# Nanobody mutations against a Streptomyces DUF4873 domain-containing protein

Target, a DUF4873 domain-containing protein from Streptomyces: MGRYNEQATMLIDGVAYPVHAKLEGYFESEETQSFSGKSRVRGHPVWGGTVQTNAQDLTWTIHNAEELILRAEDGREGPFTVSDDNGEGVLRIRGNGRAPFDI

Starting nanobody, numbered sequentially along the chain: QVQLVESGGGSVQAGGSLRLSCAASGVTYPIILMGWFRQAPGKQREFVAAISLIFNTPYYADSVKGRFTITRDNAKNTMYLQMDSLKPEDTAVYYCNALLKITSKRREQYWGQGTQVTVSS

Predicted complex (target, then binder):
């Protein structure tokens, strides 16, 4: 299981907002058929956690967003969706594709 | 046709209370977010409060936290803003806004025509 607990950038339809991200992730295990028989291969990434922002009044921006991207400190990016919002600037997120950090 | 109609505005003395209502009609797609913005003369429109219908979470601008309360009656597509401890700085036209989910990727916003709130010293 990979972990990320650093500063990051939340891109809301391409507009950058600084956040602090606390993330975890792993690859699902998938079974597949080959000439040599059944084997297990790396499945899709599963990642998520929380992002904390100090930006105010992002409620409409996030609810109206077509694309949410998390950019890690090293510049890697991963798409996500918001699964919960505590109303105090902490969002729970779920990855929707590649992870922006080592999992 | 989606229409948002505000009511409950008026004039009060500082320290008083008002309750605004926003009734949505003609809604054929789910509302996912409703809220209030306000605009004072010579100022830009600013966020006041919102309620997410996805997360069931209220949101408040710092300037109104602890004084205003947003609630919603799901059965009537009506949102309320209870405004207590009103200050002259709260004087503005208050606008209702609703965000509707049209498709998995498309949202549309609708605005009311506004209701005047005046708070005198």
């Amino acid at each position: 299981m990979g972990r990320y607990n650093e500063q990051a950038t939340m891109l809301i339809d391409g507009v950058a907002y600084p956040v602090h991200a606390k993330l975890e992730g792993y690859f699902e295990s998938e079974e597949t058929q080959s000439f040599s028989g059944k084997s297990r291969v790396r499945g899709h990434p599963v990642w998520g956690g929380t992002v904390q922002t100090n930006a105010q009044d992002l409620t409409w921006t996030i609810h109206n967003a077509e694309e949410l991207i998390l950019r890690a400190e090293d510049g890697r990016e991963g798409p996500f969706t918001v699964s919960d919002d505590n109303g105090e600037g902490v969002l729970r997120i779920r990855g929707n594709g590649r992870a922006p950090f080592d999992i | 046709q989606v229409q948002l109609v505000e009511s409950g505005g008026g004039s009060v003395q500082a320290g008083g209370s008002l309750r605004l209502s926003c009734a949505a009609s003609g809604v054929t797609y789910p509302i996912i977010l409703m809220g209030w913005f306000r605009q004072a003369p010579g100022k830009q429109r600013e966020f006041v409060a919102a309620i997410s219908l996805i997360f069931n979470t209220p949101y408040y601008a710092d300037s109104v936290k602890g004084r205003f309360t947003i609630t919603r009656d799901n059965a009537k597509n009506t949102m309320y803003l209870q405004m207590d401890s009103l200050k002259p700085e709260d004087t503005a036209v208050y606008y209702c806004n609703a965000l509707l989910k049209i498709t998995s990727k498309r949202r549309e916003q609708y605005w009311g025509q506004g209701t005047q709130v005046t708070v005198s010293s």

All structures and binding effects described here were predicted computationally, and none is an experimental finding.

## F55L

The F55L variant was set against the starting design, the first incumbent, and its predicted binding was inferior. In CDR2, the binder's Phe55 had rested against target His63 and the strand from Val82 to Asp85. With leucine, the complex could not be modelled reliably. Leucine kept the hydrophobic character, so the loss suggested that spanning helix and strand took the breadth of a flat ring.

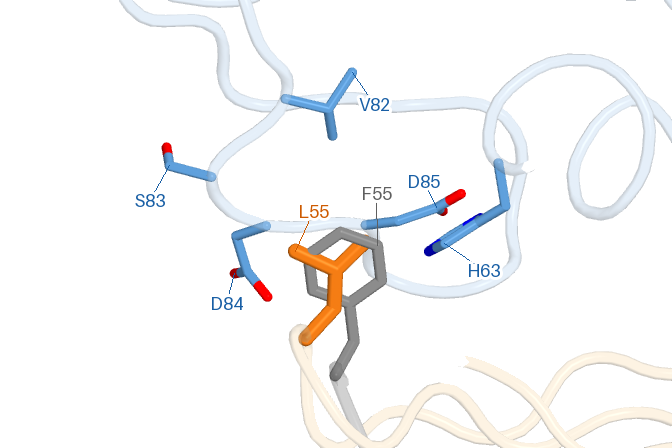
F55L beside target His63 and Val82 to Asp85, with the old side chain gray, the new one orange and target residues blue. Only one of the repeated predictions is pictured each time, with dashes for its possible hydrogen bonds; the discussion ignores those that don't recur across predictions.

## F55N+Y59H

For F55N+Y59H, predicted affinity declined from that of the incumbent. Besides Phe55, the binder gave up Tyr59, which had lain against target Thr59, Asp85 and Gly87 and hydrogen-bonded to Asp85. No dependable binding geometry emerged. Both replacements were smaller and more polar and probably covered less of the target, but their effects could not be separated.

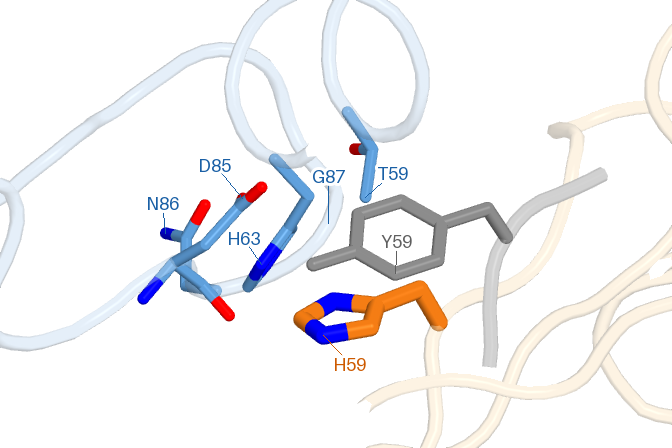
Y59H near target Thr59, Asp85 and Gly87.

## L33N+F55Y+N97E

With L33N+F55Y+N97E, computed affinity was lowered relative to the incumbent. The binder's Leu33, in CDR1, had touched Thr59, Trp60 and His63 on the target helix, while its Asn97, in CDR3, had hydrogen-bonded to Trp60. The variant's placement was uncertain. An amide and a charge beside the target's indole were plausible liabilities, so the extra hydroxyl of binder Tyr55 could not be judged alone.

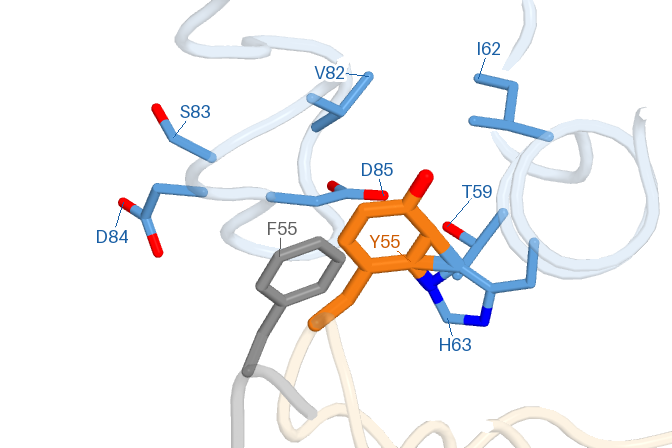
F55Y near target His63 and Val82 to Asp85.

## L33M+L99E

The binder carrying L33M+L99E was predicted to underperform the incumbent. Its Leu33 and its CDR3 residue Leu99 had met the helix together, the latter at target His63 and Asn64. No trustworthy complex was obtained. Burying a glutamate may have been costly, and the flexible methionine may have fitted less snugly than leucine.

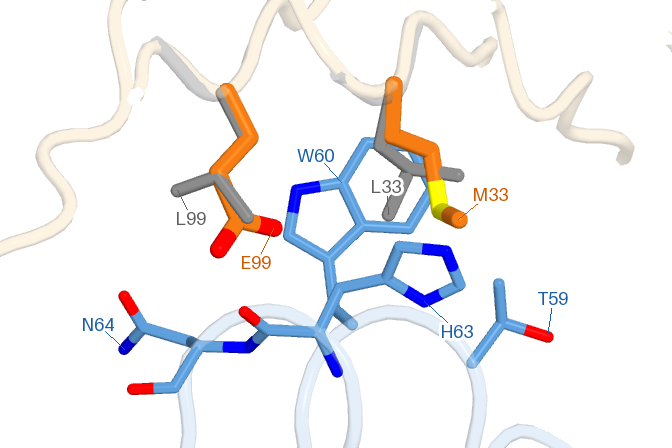
L33M+L99E laid onto the earlier design's pose, with target Thr59, Trp60, His63 and Asn64.

## L33I

The single mutation L33I ranked below the incumbent in predicted binding. The model no longer settled on a position for the binder, leaving the fate of the contacts with target Thr59, Trp60 and His63 unknown. Isoleucine matches leucine in size but branches closer to the backbone, which suggested that shape mattered at this site.

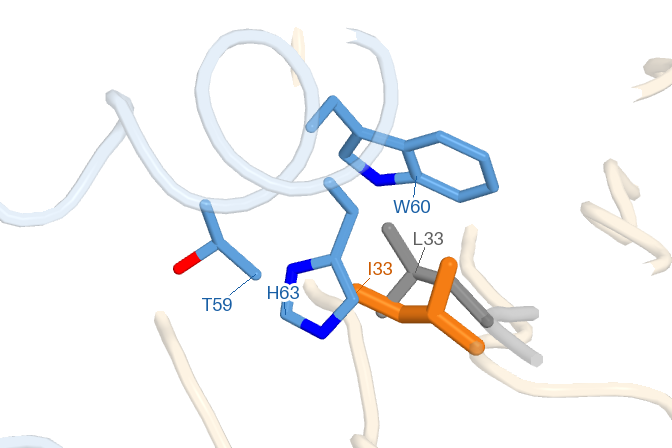
L33I beside target Thr59, Trp60 and His63.

## L33M+A50D

Set against the incumbent, L33M+A50D showed inferior modelled binding. The binder's Ala50, in CDR2, had joined Leu33 in touching target Trp60, and the variant yielded no reliable arrangement. Aspartate would have put bulk and charge where a methyl group met the indole, though methionine could also have contributed.

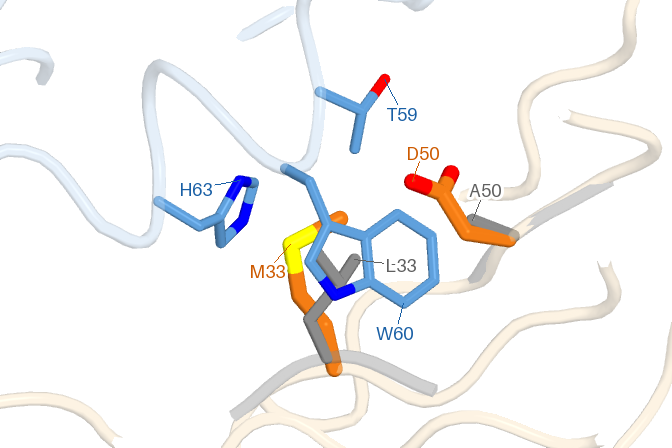
L33M+A50D laid onto the earlier design's pose, with target Thr59, Trp60 and His63.

## N97T+R107Y+Q109T

The affinity prediction for N97T+R107Y+Q109T was a decline from the incumbent. In the binder's CDR3, Asn97 and Gln109 had flanked target Trp60, while Arg107 had hydrogen-bonded to the backbone of target His63 and leaned on Asn64. The new contacts could not be established. The short threonines may have lacked reach, and tyrosine may have been unable to reproduce arginine's bond.

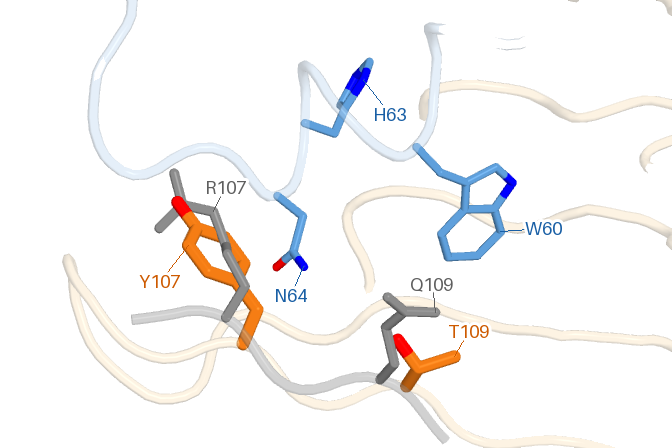
R107Y+Q109T beside target Trp60, His63 and Asn64.

## Y59E

Y59E lowered the expected affinity relative to the incumbent, and the binder could not be placed with confidence. This mutation isolated the tyrosine that had covered target Thr59, Asp85 and Gly87. Glutamate removed the ring and would have brought a negative charge toward Asp85, so lost packing and repulsion were both reasonable explanations.

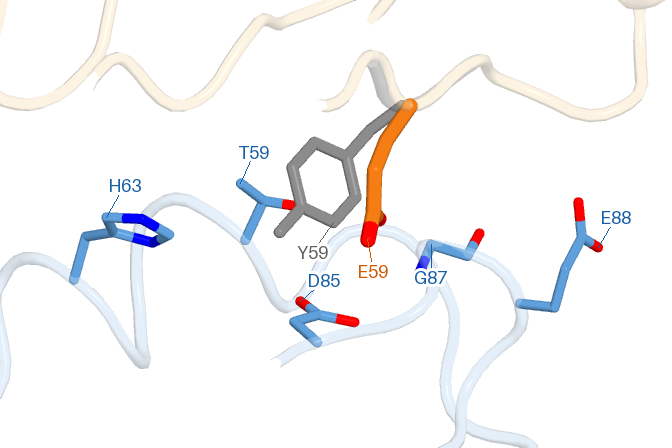
Y59E laid onto the earlier design's pose, with target Thr59, Asp85, Gly87 and Glu88.

## T57K

The binder carrying T57K was predicted to outperform the incumbent by a wide margin. Its Thr57, in CDR2, had hydrogen-bonded to the backbone of target Asp85, whereas lysine formed a salt bridge with target Asp84. Binder Tyr59 shifted its hydrogen bond to the Asp85 backbone, and a bond between binder Asp62 and target Gln56 disappeared. A long, positive side chain appeared to suit this acidic strand well enough to outweigh that loss. T57K was carried forward.

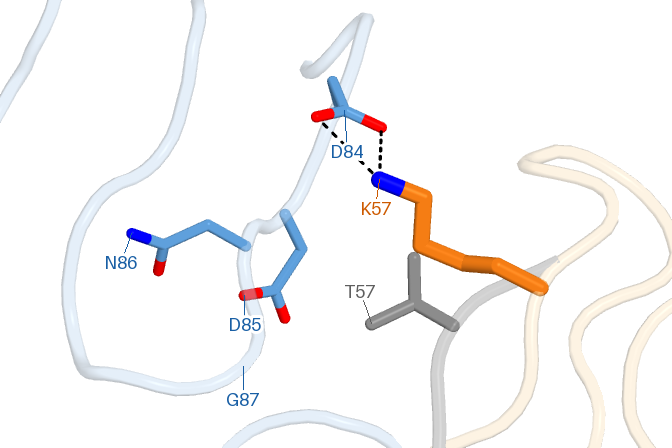
T57K beside target Asp84, Asp85, Asn86 and Gly87.

## I54T+K57T+P58L

The set I54T+K57T+P58L stood far below the new incumbent in computed binding. Restoring binder Thr57 traded the salt bridge to target Asp84 for the earlier hydrogen bonds to Asp85. Binder Thr54 only grazed target His63, where isoleucine had rested, and position 58 made no lasting contact as either residue. The missing salt bridge probably explained much of the drop, although the other CDR2 mutations may have added to it.

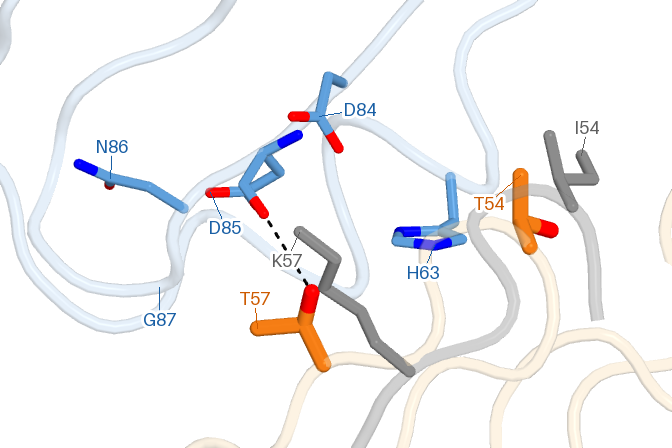
I54T+K57T near target His63, Asp84 and Asp85.

## L33V+K105L

Compared with the incumbent, the L33V+K105L variant had far inferior predicted binding. It gave no dependable structure of the complex. Valine shortened the binder side chain facing target Thr59, Trp60 and His63 and shared isoleucine's early branching. Replacing the binder's Lys105 also removed a positive CDR3 residue that had touched target Glu66, so either mutation could have been responsible.

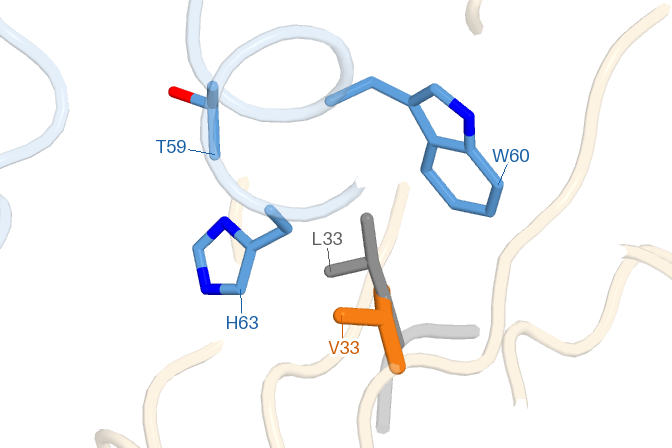
L33V beside target Thr59, Trp60 and His63.

## N97V+A98L

For N97V+A98L, predicted affinity showed no real departure from the incumbent, which was retained. Binder Val97 lay against target Trp60 as asparagine had, and position 98 remained marginal. Elsewhere, binder Lys57 gained a hydrogen bond to the target's Asp85 backbone and binder Gln109 gained one to Trp60, while framework Phe47 lost contact with that indole. These shifts may have offset one another.

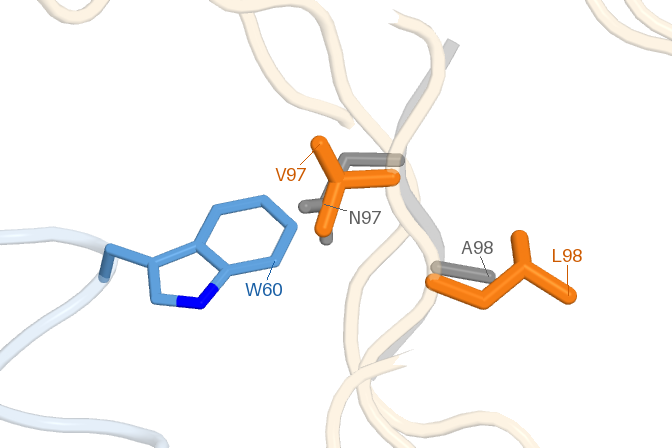
N97V+A98L beside target Trp60.

## I54L+N56D+L99I

With I54L+N56D+L99I, modelled affinity was raised relative to the incumbent. Binder Leu54 kept the contact with target His63, binder Ile99 kept those with Trp60, His63 and Asn64, and position 56 made no consistent contact before or after. A hydrogen bond appeared between binder Gln109 and target Trp60. A subtly better fit around the helix was possible, but the contacts did not single out a cause. All three mutations were carried forward.

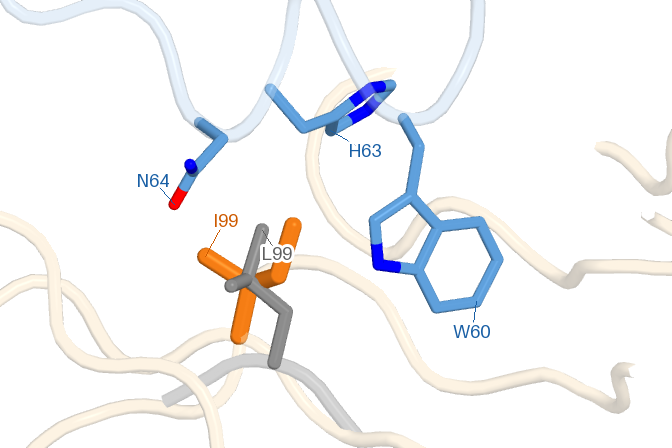
L99I beside target Trp60, His63 and Asn64.

## I32S+R106Y

The binder carrying I32S+R106Y was predicted to underperform the incumbent severely. Its Ile32, in CDR1, had pressed against target His63, which serine scarcely reached. Binder position 106 only brushed target Glu66 as either residue, and Lys57 gained a bond to the target's Asp85 backbone. Lost hydrophobic cover on His63 was a likely cost, though removing a positive charge near Glu66 may also have mattered.

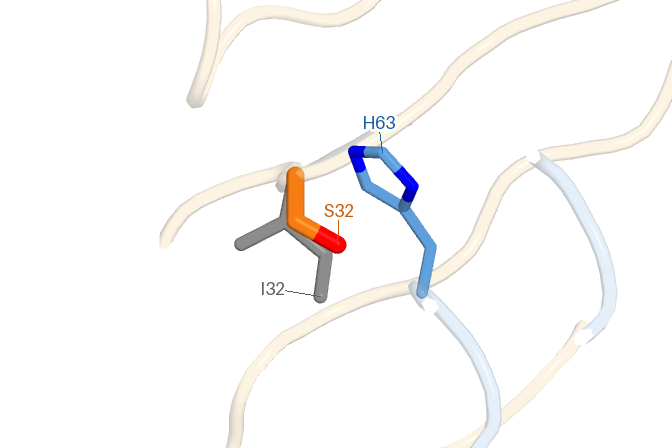
I32S beside target His63.

## N97Y+Q109S

The pair N97Y+Q109S ranked above the incumbent in predicted binding and was carried forward. Both original binder residues had hydrogen-bonded to target Trp60. Afterward, Tyr97 lay against the indole without that bond, and Ser109 made only glancing contact with target Trp60 and Asn64. The contacts did not readily explain the gain. Aromatic packing or relief of crowding could each have helped.

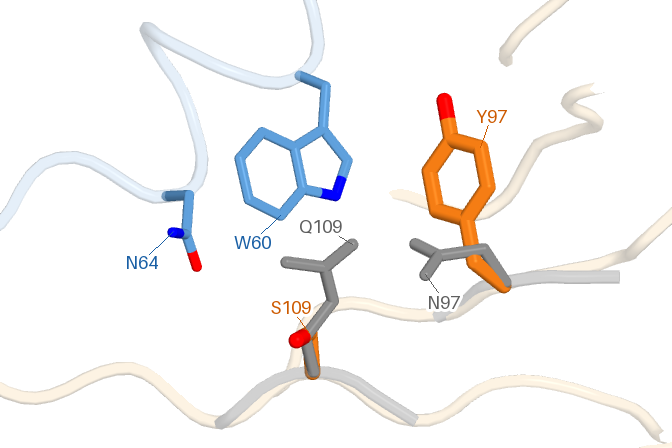
N97Y+Q109S beside target Trp60 and Asn64.

## L54T+F55L+R107L

When L54T+F55L+R107L was set against the incumbent, its computed binding was far inferior. All three binder residues had engaged target His63, with Phe55 also covering the strand and Arg107 also reaching target Asn64 and Glu66. The variant could not be positioned reliably. It repeated F55L, already unfavorable alone, while shrinking a neighbor and removing arginine's hydrogen-bonding group, so the losses probably accumulated.

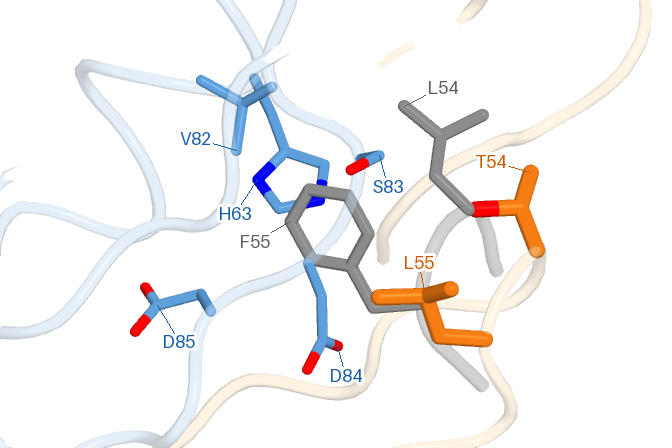
L54T+F55L laid onto the earlier design's pose, with target His63 and Val82 to Asp85.

## G35S+S109Q

Predicted affinity for G35S+S109Q declined steeply from the incumbent. Binder Ser35, in CDR1, made faint contact with target Trp60, where glycine had made no stable one. The restored Gln109 merely skimmed target Asn64 and did not recover its bond to Trp60. Binder Leu33 lost contact with target Thr59, as did binder Ile99 with Trp60. Added bulk around the indole, with binder Tyr97 already there, may have disturbed the fit.

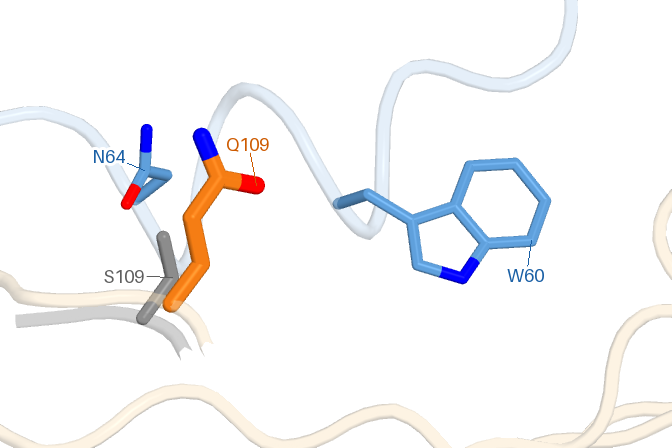
S109Q beside target Trp60 and Asn64.

## G35S+Y97N

G35S+Y97N raised the expected affinity relative to the incumbent, and both mutations were kept. Binder Asn97 regained its hydrogen bond to target Trp60 while still lying against it, and Ser35 again touched the indole only lightly. G35S had thus accompanied both a loss and a gain, so the outcome seemed to depend on its neighbors. Binder Tyr97 was dispensable here, hinting that the small Ser109 had contributed to the earlier gain.

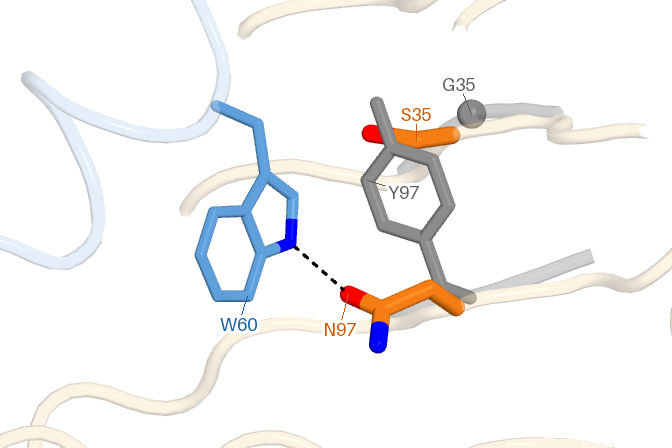
G35S+Y97N beside target Trp60.

## The resulting design and what the predictions favored

The best design was the G35S+Y97N variant, which differed from the start by G35S+I54L+N56D+T57K+L99I+Q109S. Its predicted binding was far better than that of the starting nanobody, and its interface was modelled with confidence.

Final sequence: QVQLVESGGGSVQAGGSLRLSCAASGVTYPIILMSWFRQAPGKQREFVAAISLLFDKPYYADSVKGRFTITRDNAKNTMYLQMDSLKPEDTAVYYCNAILKITSKRRESYWGQGTQVTVSS

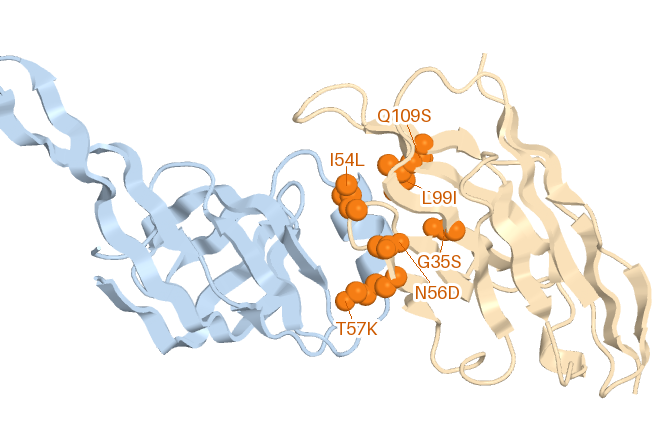
The whole final complex, with the target pale blue, the binder pale orange and side chains that differ from the start as orange spheres.

On the target helix, the predictions favored closely fitted hydrophobic cover for Trp60 and His63. The binder's Leu33 and Ile99 touched both, Phe37 met Trp60, and Ile32 and Leu54 met His63. Hydrogen bonds completed the patch, from binder Asn97 to Trp60 and from binder Ser52 and Arg107 to His63. Binder position 97 also accepted valine or tyrosine in particular combinations, but the best design paired asparagine there with a small serine at 109.

Along the target's acidic strand, the predictions favored phenylalanine at binder position 55, tyrosine at 59 and a lysine at 57 that reached target Asp84. That lysine was the only gain traced to a single mutation.

The clearest mutations to avoid, each predicted to weaken binding alone, were L33I, F55L and Y59E. Every variant that replaced binder Leu33 fared worse. Combined mutations argued less directly against small polar residues at binder positions 32 and 54, acidic residues at 50, 97 and 99, replacing Arg107, and crowding target Trp60 from several sides at once.